# Shaping a minibinder against a bacterial phosphatase-domain protein

Our target was a bacterial protein containing a tyrosine-specific protein phosphatase domain, and the sequence here may be just one domain of it. The site combined exposed hydrophobic loops, a short strand and several arginines.

Target sequence: MRPAQASRMSSNLKLSQITDTLFIGRTPKAGDFATLRDLGVDLVINMRIWPRPKPDPHDPPMPILWLRTFDSPIFPIPIEALEKGTKEALEVIKKGGNIYAHCQFGRHRGAAMGAAILIAQGHTADEAMALIKEKRPNADPYIWYIKSRILKFADSWNNSSG

Starting binder: SRERLRRFLRLLAIQLAMYLRAKAEDAANGDPNYVVPGEPPPEPPGEDLPDDLEEEVEEAWDELLAEEEEEEEE

Predicted complex (target, then binder):
């Protein structure tokens, strides 16, 4: 049974739980980090190009990995950014923590980051995109300039991890 | 079309401005890829871009690309 607090999401975050360890949503504000801690999140991955993330005011503060990427057909998400986010996420998951990936609205870059993590956990790219769309209907990992990065990440990750 | 080209060029200019601001911030601060927990955020250079600009750009790209797909199908 899912934790009761997962169903009382902050309206500001509008987050979706994709798996037991992965959440995707909007940019957190200072008050949202308490909600993320209650969900077991130990790493926030921020995919926005700007503004620089404001730190969690709690002590100890939740770490934020800032992977500056565009949501754009002409400035594609660097594969290296997805790889860095995935490596950091897998280490947190190995230690029993959960991941919150986001961009502005959790539609594109946050979905791409979430897909990369799922692929590294053994999903195919198609399975990852379908699961994200199922759990977060307003996400669109299928838009071509996002999907192409997910597919390229899958090729790069599977070849290099082999 | 000329109007579609104007919208594309406007979006390009906006994203170039966002890119240049990000590069300037990175140069001023030294490390762009990780926010150390508990440190105050550095002051951004110059005047900030509006917080909702990413949303406007994202929606504009979605609309522009959807219009292109419709035209190609005709």
């Amino acid at each position: 049974m899912r934790p009761a607090q997962a169903s009382r999401m902050s309206s500001n975050l509008k987050l979706s739980q994709i798996t037991d360890t992965l959440f995707i949503g909007r940019t957190p504000k200072a008050g949202d980090f308490a909600t993320l801690r209650d969900l077991g999140v130990d790493l926030v991955i921020n995919m926005r190009i700007w503004p620089r993330p404001k730190p969690d005011p709690h002590d100890p503060p939740m770490p934020i990995l800032w992977l500056r990427t565009f949501d754009s057909p002409i400035f594609p998400i660097p594969i290296e950014a997805l790889e860095k986010g995935t490596k950091e996420a897998l280490e947190v998951i190995k230690k029993g923590g959960n991941i919150y990936a986001h961009c502005q609205f959790g539609r594109h870059r946050g979905a791409a980051m979430g897909a990369a993590i799922l692929i590294a956990q053994g999903h195919t790219a198609d399975e990852a995109m379908a699961l994200i769309k199922e759990k977060r209907p307003n996400a669109d990992p299928y838009i071509w300039y996002i999907k192409s990065r997910i597919l390229k990440f899958a090729d790069s990750w599977n070849n290099s991890s082999g | 079309s000329r109007e579609r080209l104007r919208r594309f060029l406007r979006l390009l200019a906006i994203q170039l401005a966002m890119y240049l601001r990000a590069k300037a911030e990175d140069a001023a601060n030294g490390d762009p890829n990780y926010v150390v927990p508990g440190e105050p955020p550095p002051e951004p250079p110059g005047e900030d871009l509006p917080d909702d600009l990413e949303e406007e750009v994202e929606e504009a790209w979605d609309e522009l690309l959807a219009e292109e797909e419709e035209e190609e199908e005709e």

All the structures and outcomes that follow came from computation, and no affinity was measured.

The binder had 74 residues, arranged as two helices joined by a long loop. Its first helix lay across the target's F70, I74 and F75. Its loop ran beside the target's strand from I64 to L67, and its second helix faced the target's R48, R107 and R109.

A script chose the substitutions, all of them in the binder. Each design was made from, and compared with, the best one so far, which we'll call the template.

## Design 1: F8M and E54R

F8M with E54R was expected to reduce affinity. Binder F8 had rested on the target's I74, while E54 formed salt bridges with the target's R48 and R109. No reliable pose emerged for the variant. An arginine facing two arginines plausibly caused repulsion, though losing the aromatic ring may also have mattered. The template stayed.

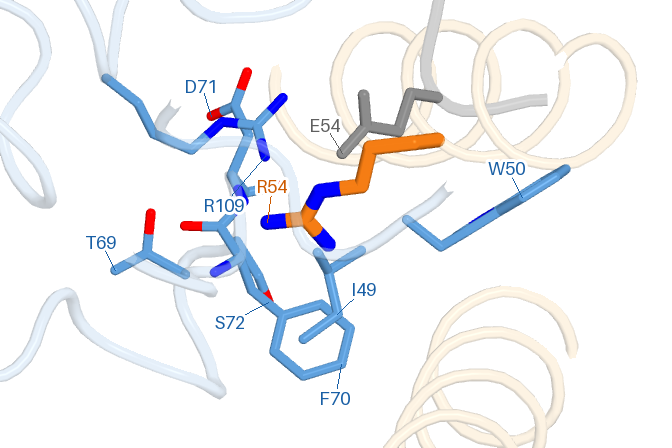
E54R, overlaid on the earlier pose, near target I49, W50 and R109, with the old side chain gray, the new one orange and target residues blue. Each close-up shows one of several predicted models, with close polar atoms joined by dashes; a bond that most other predictions lack is treated as absent in the text.

## Design 2: E58Y and L65N

Combining E58Y and L65N was also expected to reduce affinity. On the second helix, E58 had paired with the target's R107, and binder L65 had leaned against the target's Y145. One substitution removed a charge and the other made a hydrophobic contact polar. Either could explain why the binding mode became uncertain, and neither was kept.

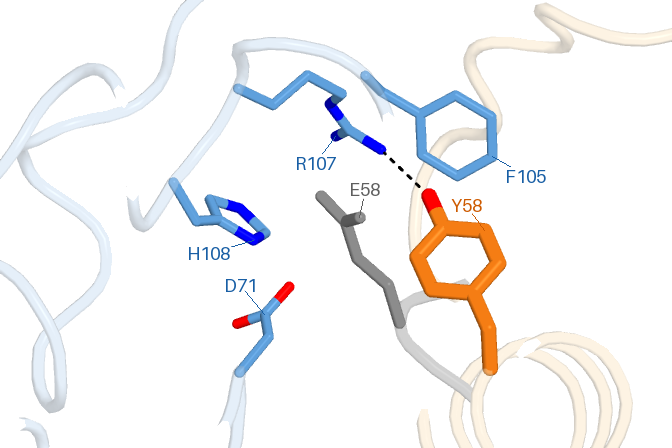
E58Y with target D71, F105, R107 and H108.

## Design 3: N29R, P32I, Y34L and E55Y

With N29R, P32I, Y34L and E55Y, expected affinity was essentially unchanged. Binder positions 29 and 32 remained peripheral, L34 gave up the tyrosine's contact with target L65, and Y55 met target F105 as the glutamate had. Binder A22 lost a backbone hydrogen bond to target R68, and E25 a salt bridge to target R52, apparently at little net cost. The template stood.

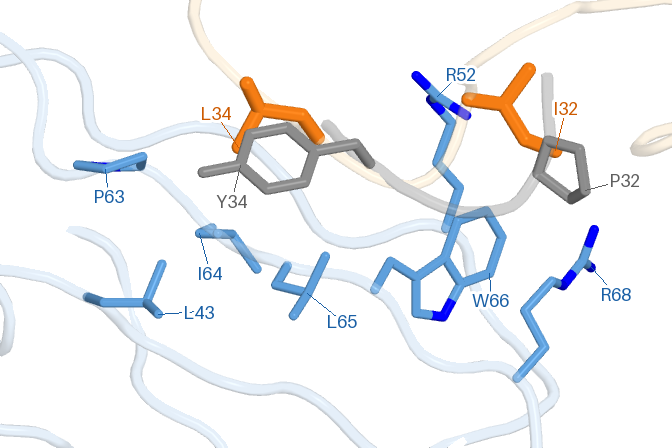
Y34L and P32I beside target R52, I64, L65, W66 and R68.

## Design 4: E54M and E58N

A reduction in affinity was expected from E54M and E58N. Both replaced binder glutamates with neutral residues, removing the partners of the target's R48, R107 and R109. The variant could not be placed with confidence and was dropped. This positive patch seemed to need acidic neighbours.

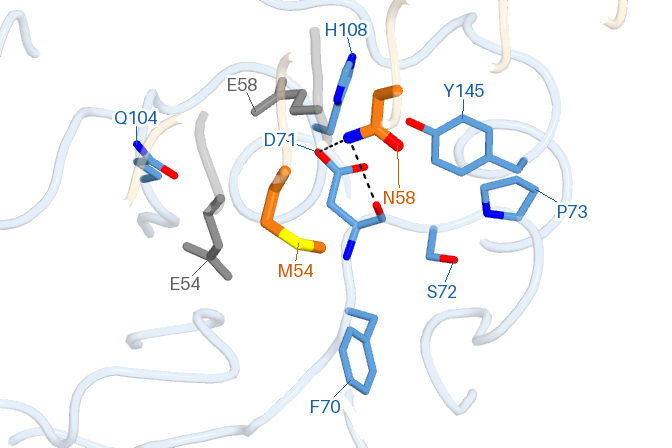
E58N and E54M with target D71, Q104, H108 and Y145.

## Design 5: Y19F, E39D, P42D and E54K

Y19F, E39D, P42D and E54K together were expected to lower affinity, and were discarded. Binder Y19 had contacted target F70, P42 had lain against target R52, and E39 had only grazed the surface. With no dependable new pose, we can only infer a cause, but lysine at 54 again reversed the charge facing the target's arginines.

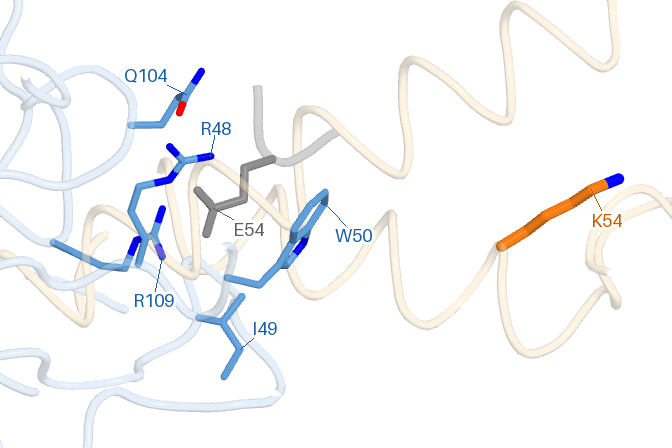
E54K, overlaid on the earlier pose, near target R48, W50 and R109.

## Design 6: Q15E, Y34R, P37Y and E54D

The set Q15E, Y34R, P37Y and E54D was expected to enhance affinity. Binder E15 kept the glutamine's packing on target F70 and F75 and its hydrogen bond to target S72. D54 kept both salt bridges with a shorter side chain. A carboxylate is a strong hydrogen-bond acceptor, and aspartate has less flexibility to lose on binding, so either might have helped.

In the loop, R34 packed on target W66 and made a backbone hydrogen bond with it, despite lying near the target's positive R52 and R68. Binder Y37 touched target P63 but no longer P61. No single substitution could take the credit, and all four entered the template.

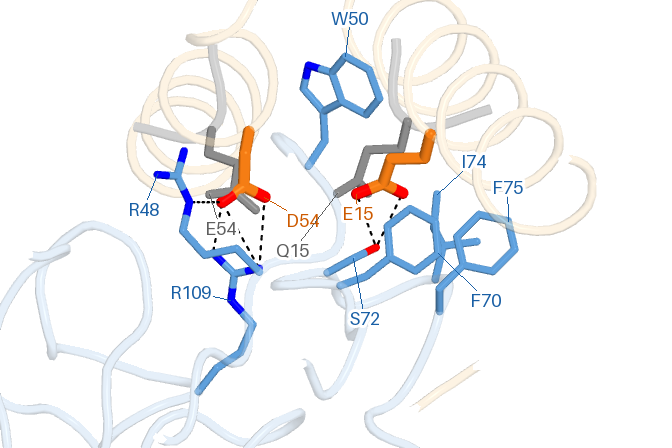
E54D and Q15E with target R48, F70, S72, F75 and R109.

## Design 7: Y19L and V36T

Y19L and V36T were expected to enhance affinity further. Where the tyrosine had touched only target F70, binder L19 reached F75 too, and nearby binder L16 also settled against that ring. T36 retained the valine's backbone hydrogen bond with target I64 and added one from its hydroxyl, while giving up packing on target W66. Broader hydrophobic contact and the extra bond were both plausible contributors. Both substitutions were carried forward.

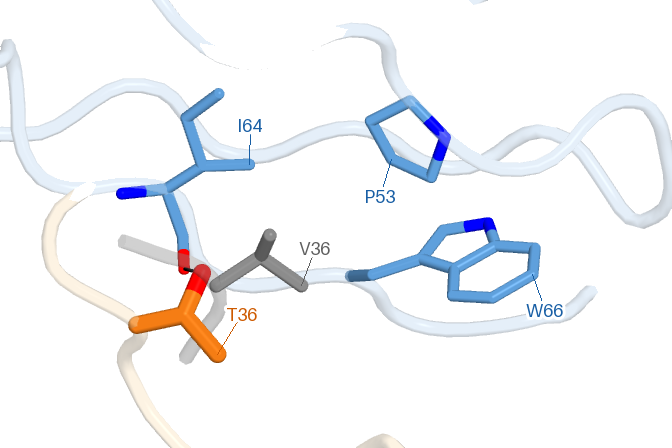
V36T beside target P53, I64 and W66.

## Design 8: L19R, E25D and D54T

For L19R, E25D and D54T, the expectation was a large reduction in affinity. Arginine put a charge against the target's F70 and F75, and threonine removed the acid facing its R48 and R109. Aspartate shortened the binder side chain that had reached target W50, R52 and R68. No convincing complex was found to separate these effects, and the template was retained.

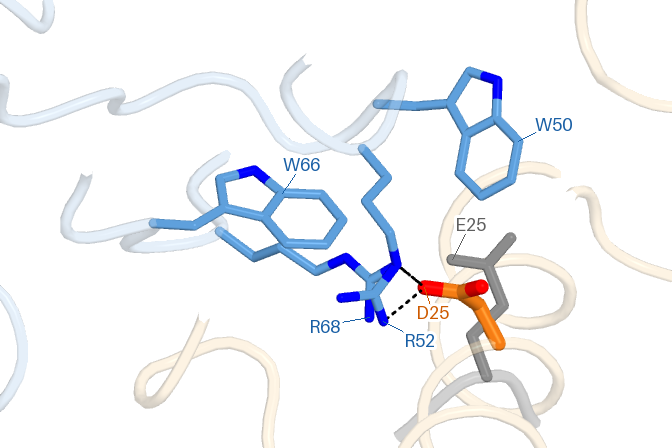
E25D with target W50, R52, W66 and R68.

## Design 9: E15Q, N33D, T36V and D54E

E15Q, N33D, T36V and D54E were expected to reduce affinity sharply. Three of these restored starting residues. Binder Q15 and E54 made the same contacts as the residues they replaced, so those contacts did not explain the drop. In the loop, V36 lacked the hydroxyl bond to target I64, and D33 lost the asparagine's packing on target L67. None was adopted.

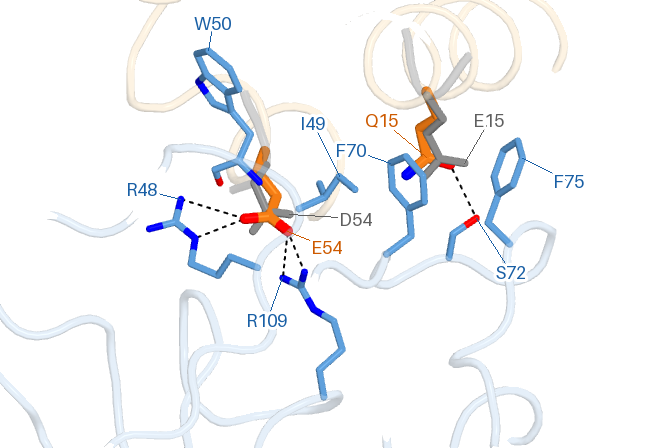
D54E and E15Q with target R48, F70, S72, F75 and R109.

## Design 10: E15Q and L49F

Pairing E15Q with L49F was expected to reduce affinity. Yet binder Q15 preserved its contacts, and F49, in the loop, still packed on target W50 and gained a backbone hydrogen bond to it. The contacts offered no explanation, although this was another setback involving removal of the charge at 15. The template remained.

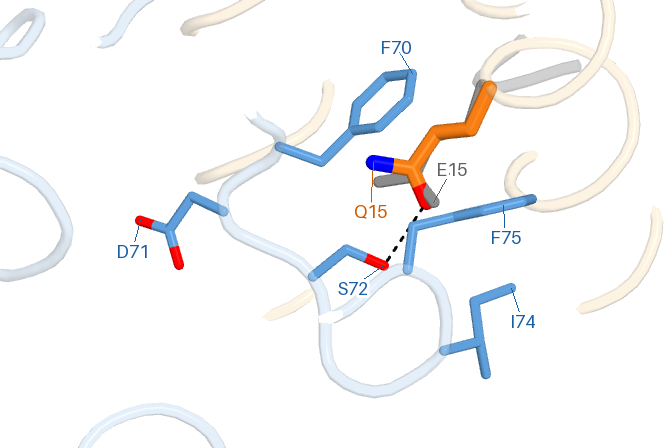
E15Q among target F70, S72, I74 and F75.

## Design 11: E15K, E25K and E55G

Affinity was expected to fall steeply with E15K, E25K and E55G. The lysines reversed the binder's charge beside target S72 and opposite target R52 and R68. Glycine removed the side chain touching target Q104 and F105, and it also tends to destabilize helices. The variant had no well-defined pose and was set aside.

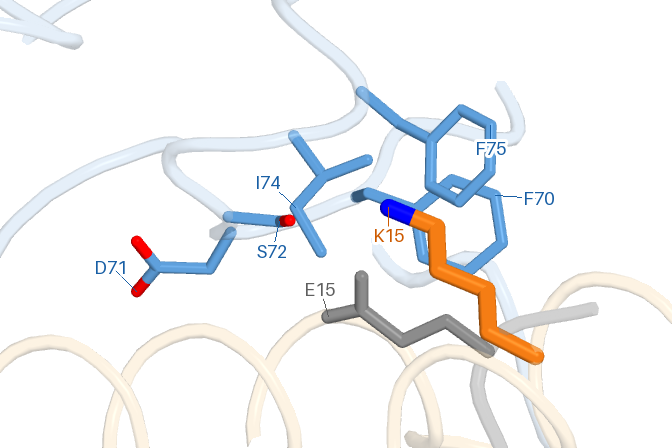
E15K, overlaid on the earlier pose, near target F70, S72 and F75.

## Design 12: E15F, L49E and D54F

E15F, L49E and D54F were likewise expected to reduce affinity greatly. Phenylalanine could supply neither the side-chain hydrogen bond to target S72 nor the salt bridges to target R48 and R109. Glutamate, meanwhile, replaced a hydrophobic partner of target W50. All three looked chemically mismatched, no trustworthy pose resulted, and the template held.

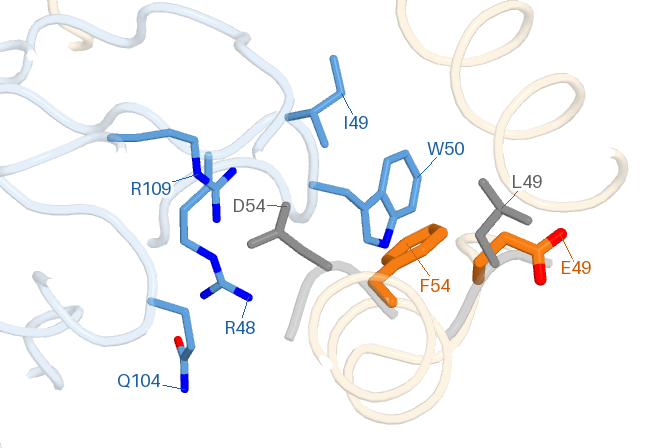
D54F and L49E, overlaid on the earlier pose, near target R48, W50 and R109.

## Design 13: L12V, Y37P, L49F and E74Q

An enhancement in affinity was expected from L12V, Y37P, L49F and E74Q. The restored proline lay against target P55 and P61. Binder N33 now hydrogen-bonded to the backbone of target W66, and F49 again combined packing with a backbone bond to target W50. Binder V12 kept target I74 but lost F75, and binder Q74 stayed clear of the interface.

A better-seated loop may have accounted for the gain. L49F had now appeared in both a gain and a loss, so its own effect was unresolved. All four joined the template.

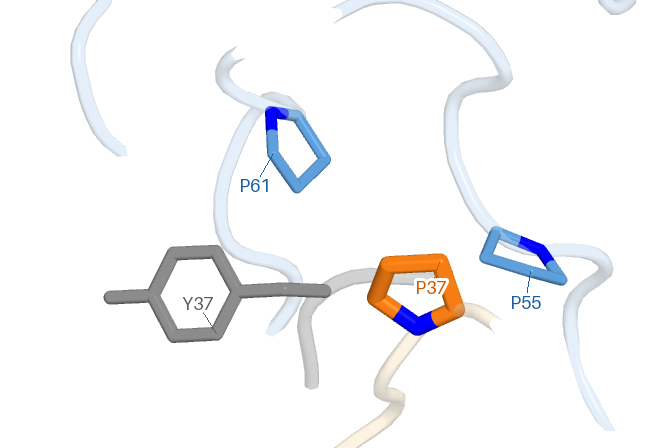
Y37P beside target P55 and P61, with the old binder overlaid on the new pose.

## Design 14: D26A, A28L and E56K

D26A, A28L and E56K were expected to enhance affinity, and became part of the template. None of the new side chains touched the target consistently, and A26 even gave up a salt bridge with target R68. Binder M18 gained contact with target I49, while E55 lost a hydrogen bond to target Q104. These shifts did not clearly explain the gain. Alanine does favor helices more than aspartate, so the effect may have been indirect.

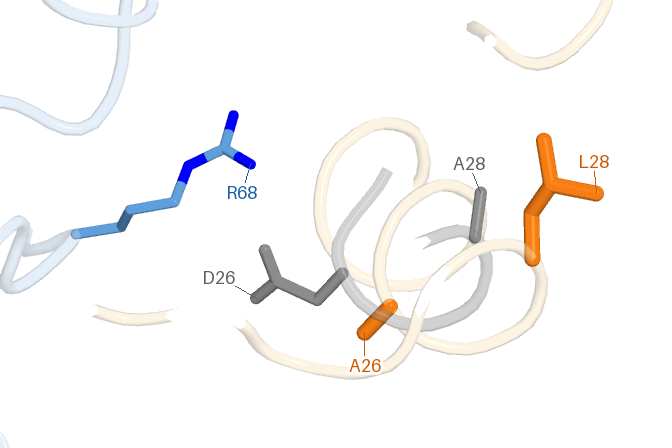
D26A and A28L near target R68.

## Design 15: E15P, M18L, E25L and T36V

A large loss of affinity was expected with E15P, M18L, E25L and T36V. Proline probably disturbed the first helix as well as removing the bond to target S72. L25 could not form the salt bridge with target R68. Binder M18 had packed on target I49 and F70, whereas T36 by now only brushed the target. The pose was unresolved and the design was dropped.

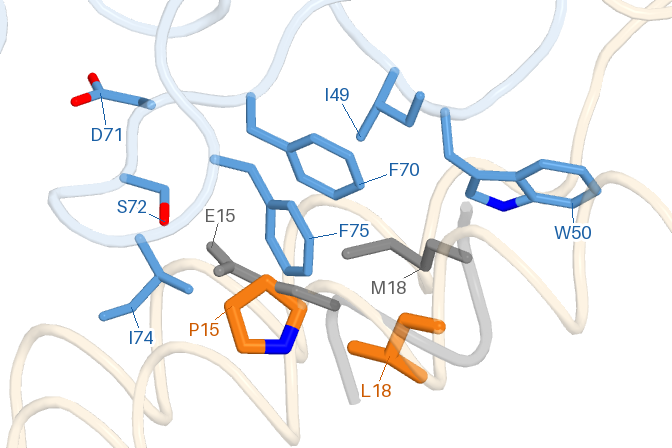
E15P and M18L, overlaid on the earlier pose, near target I49, F70, S72 and F75.

## Design 16: M18V, F49L and E58Y

M18V, F49L and E58Y were expected to reduce affinity substantially. Binder V18 kept the methionine's partners, but L49 lost the backbone bond to target W50. Y58 packed on target F105 and H108 and hydrogen-bonded to R107, in place of the glutamate's salt bridges with target R107 and R109. Binder D54 also lost packing on target R48 and a bond to the target's I49 backbone. The new aromatic contact apparently did not compensate, so the template stayed.

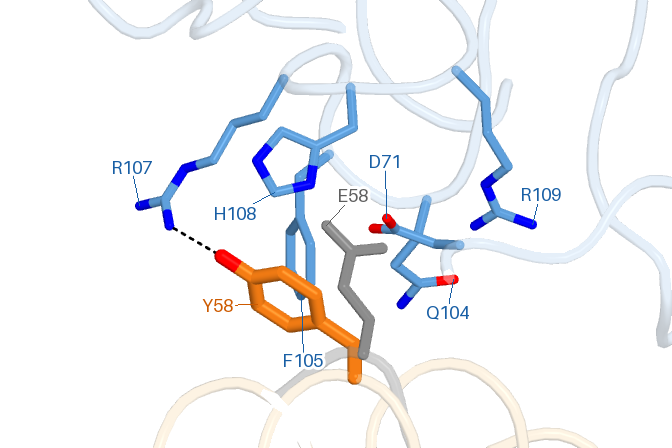
E58Y with target D71, F105, R107, H108 and R109.

## Design 17: F8W, E15I, A22M and F49W

With F8W, E15I, A22M and F49W, affinity was expected to drop markedly. Three substitutions added bulk where the binder already met the target's I74, R68 and W50, possibly crowding those contacts. Isoleucine removed the side-chain bond to target S72. No credible binding mode emerged, and nothing was kept.

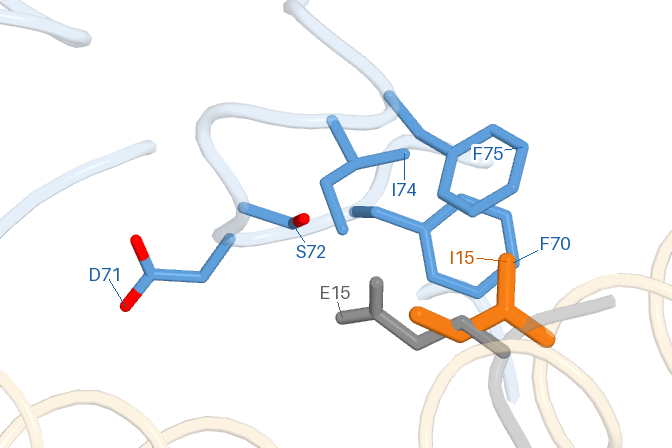
E15I among target F70, S72, I74 and F75.

## Design 18: E15T, L16V and E58T

E15T, L16V and E58T were expected to reduce affinity. Binder T15 still packed on target F70 and F75 but missed S72, which bonded to binder W61 instead. Position 16 stayed marginal. T58 replaced an unfavorable like-charge approach to target D71 with a hydrogen bond, but lost both salt bridges. The lost interactions seemingly counted for more, and the template was unchanged.

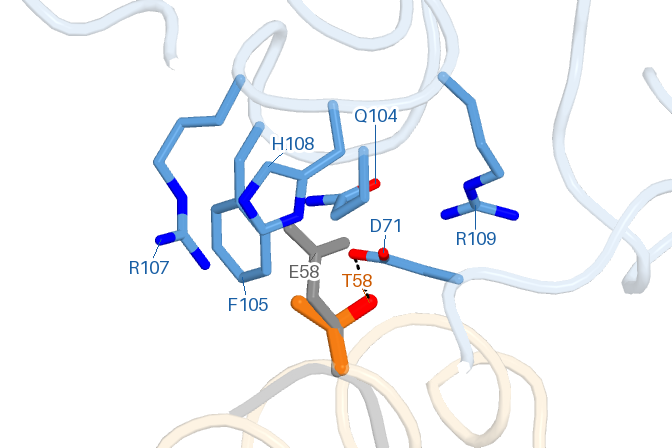
E58T with target D71, F105, R107 and R109.

## Design 19: F49L, E55S and E58Q

Lower affinity was the expectation for F49L, E55S and E58Q, which were not adopted. Binder Q58 also bonded to target D71 while losing the salt bridges. S55 exchanged packing on target Q104 and F105 for a hydrogen bond to target R48. Binder L49 and D54 lost their bonds to target W50 and I49, respectively. Again, neutral hydrogen bonds did not appear to make up for the losses.

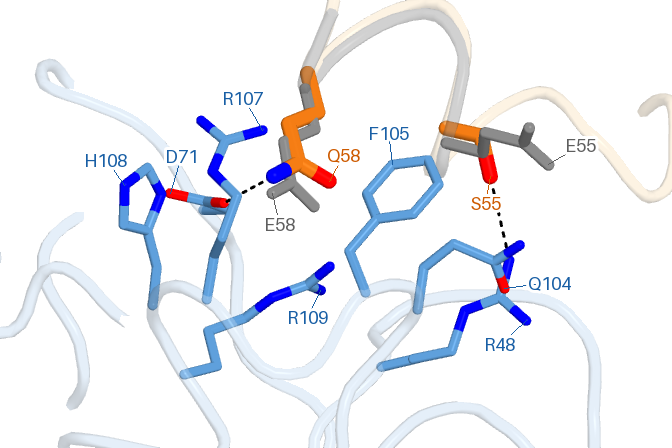
E58Q and E55S with target R48, D71, F105, R107 and R109.

## What the target asked of a binder

The best overall was design 14, with a confidently modelled interface and an expected affinity far above that of the start. It carried L12V, Q15E, Y19L, D26A, A28L, Y34R, V36T, L49F, E54D, E56K and E74Q.

Final binder: SRERLRRFLRLVAIELAMLLRAKAEAALNGDPNRVTPGEPPPEPPGEDFPDDLDEKVEEAWDELLAEEEEEEEQ

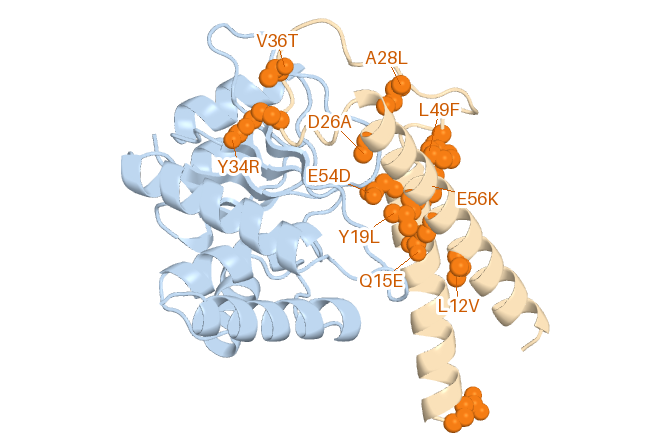
The final complex, with the target pale blue, the binder pale orange and side chains that differ from the start as orange spheres.

On the first helix, the predictions favored hydrophobic side chains, F8, M18 and L19, against the target's I49, F70, I74 and F75. Among them sat binder E15, long enough to pack on the rings and able to hydrogen-bond to target S72. Binder E25 supplied an acid for target R68.

In the loop, the favored design made backbone hydrogen bonds from N33 and V35 to the target's W66 and I64, and set F49 against target W50. Binder R34 ended up paired with target E88.

On the second helix, the predictions favored acids: D54 for target R48 and R109, and E58 for target R107 and R109, even with target D71 close by. Binder D62 also paired with target R107, while binder W61 and L65 covered the target's P73, I74 and Y145.

Because substitutions always came in groups, these preferences remained inferences. The predictions argued most consistently against removing or reversing the negative charge at binder positions 15, 54 and 58, and against shortening or replacing the glutamate at 25.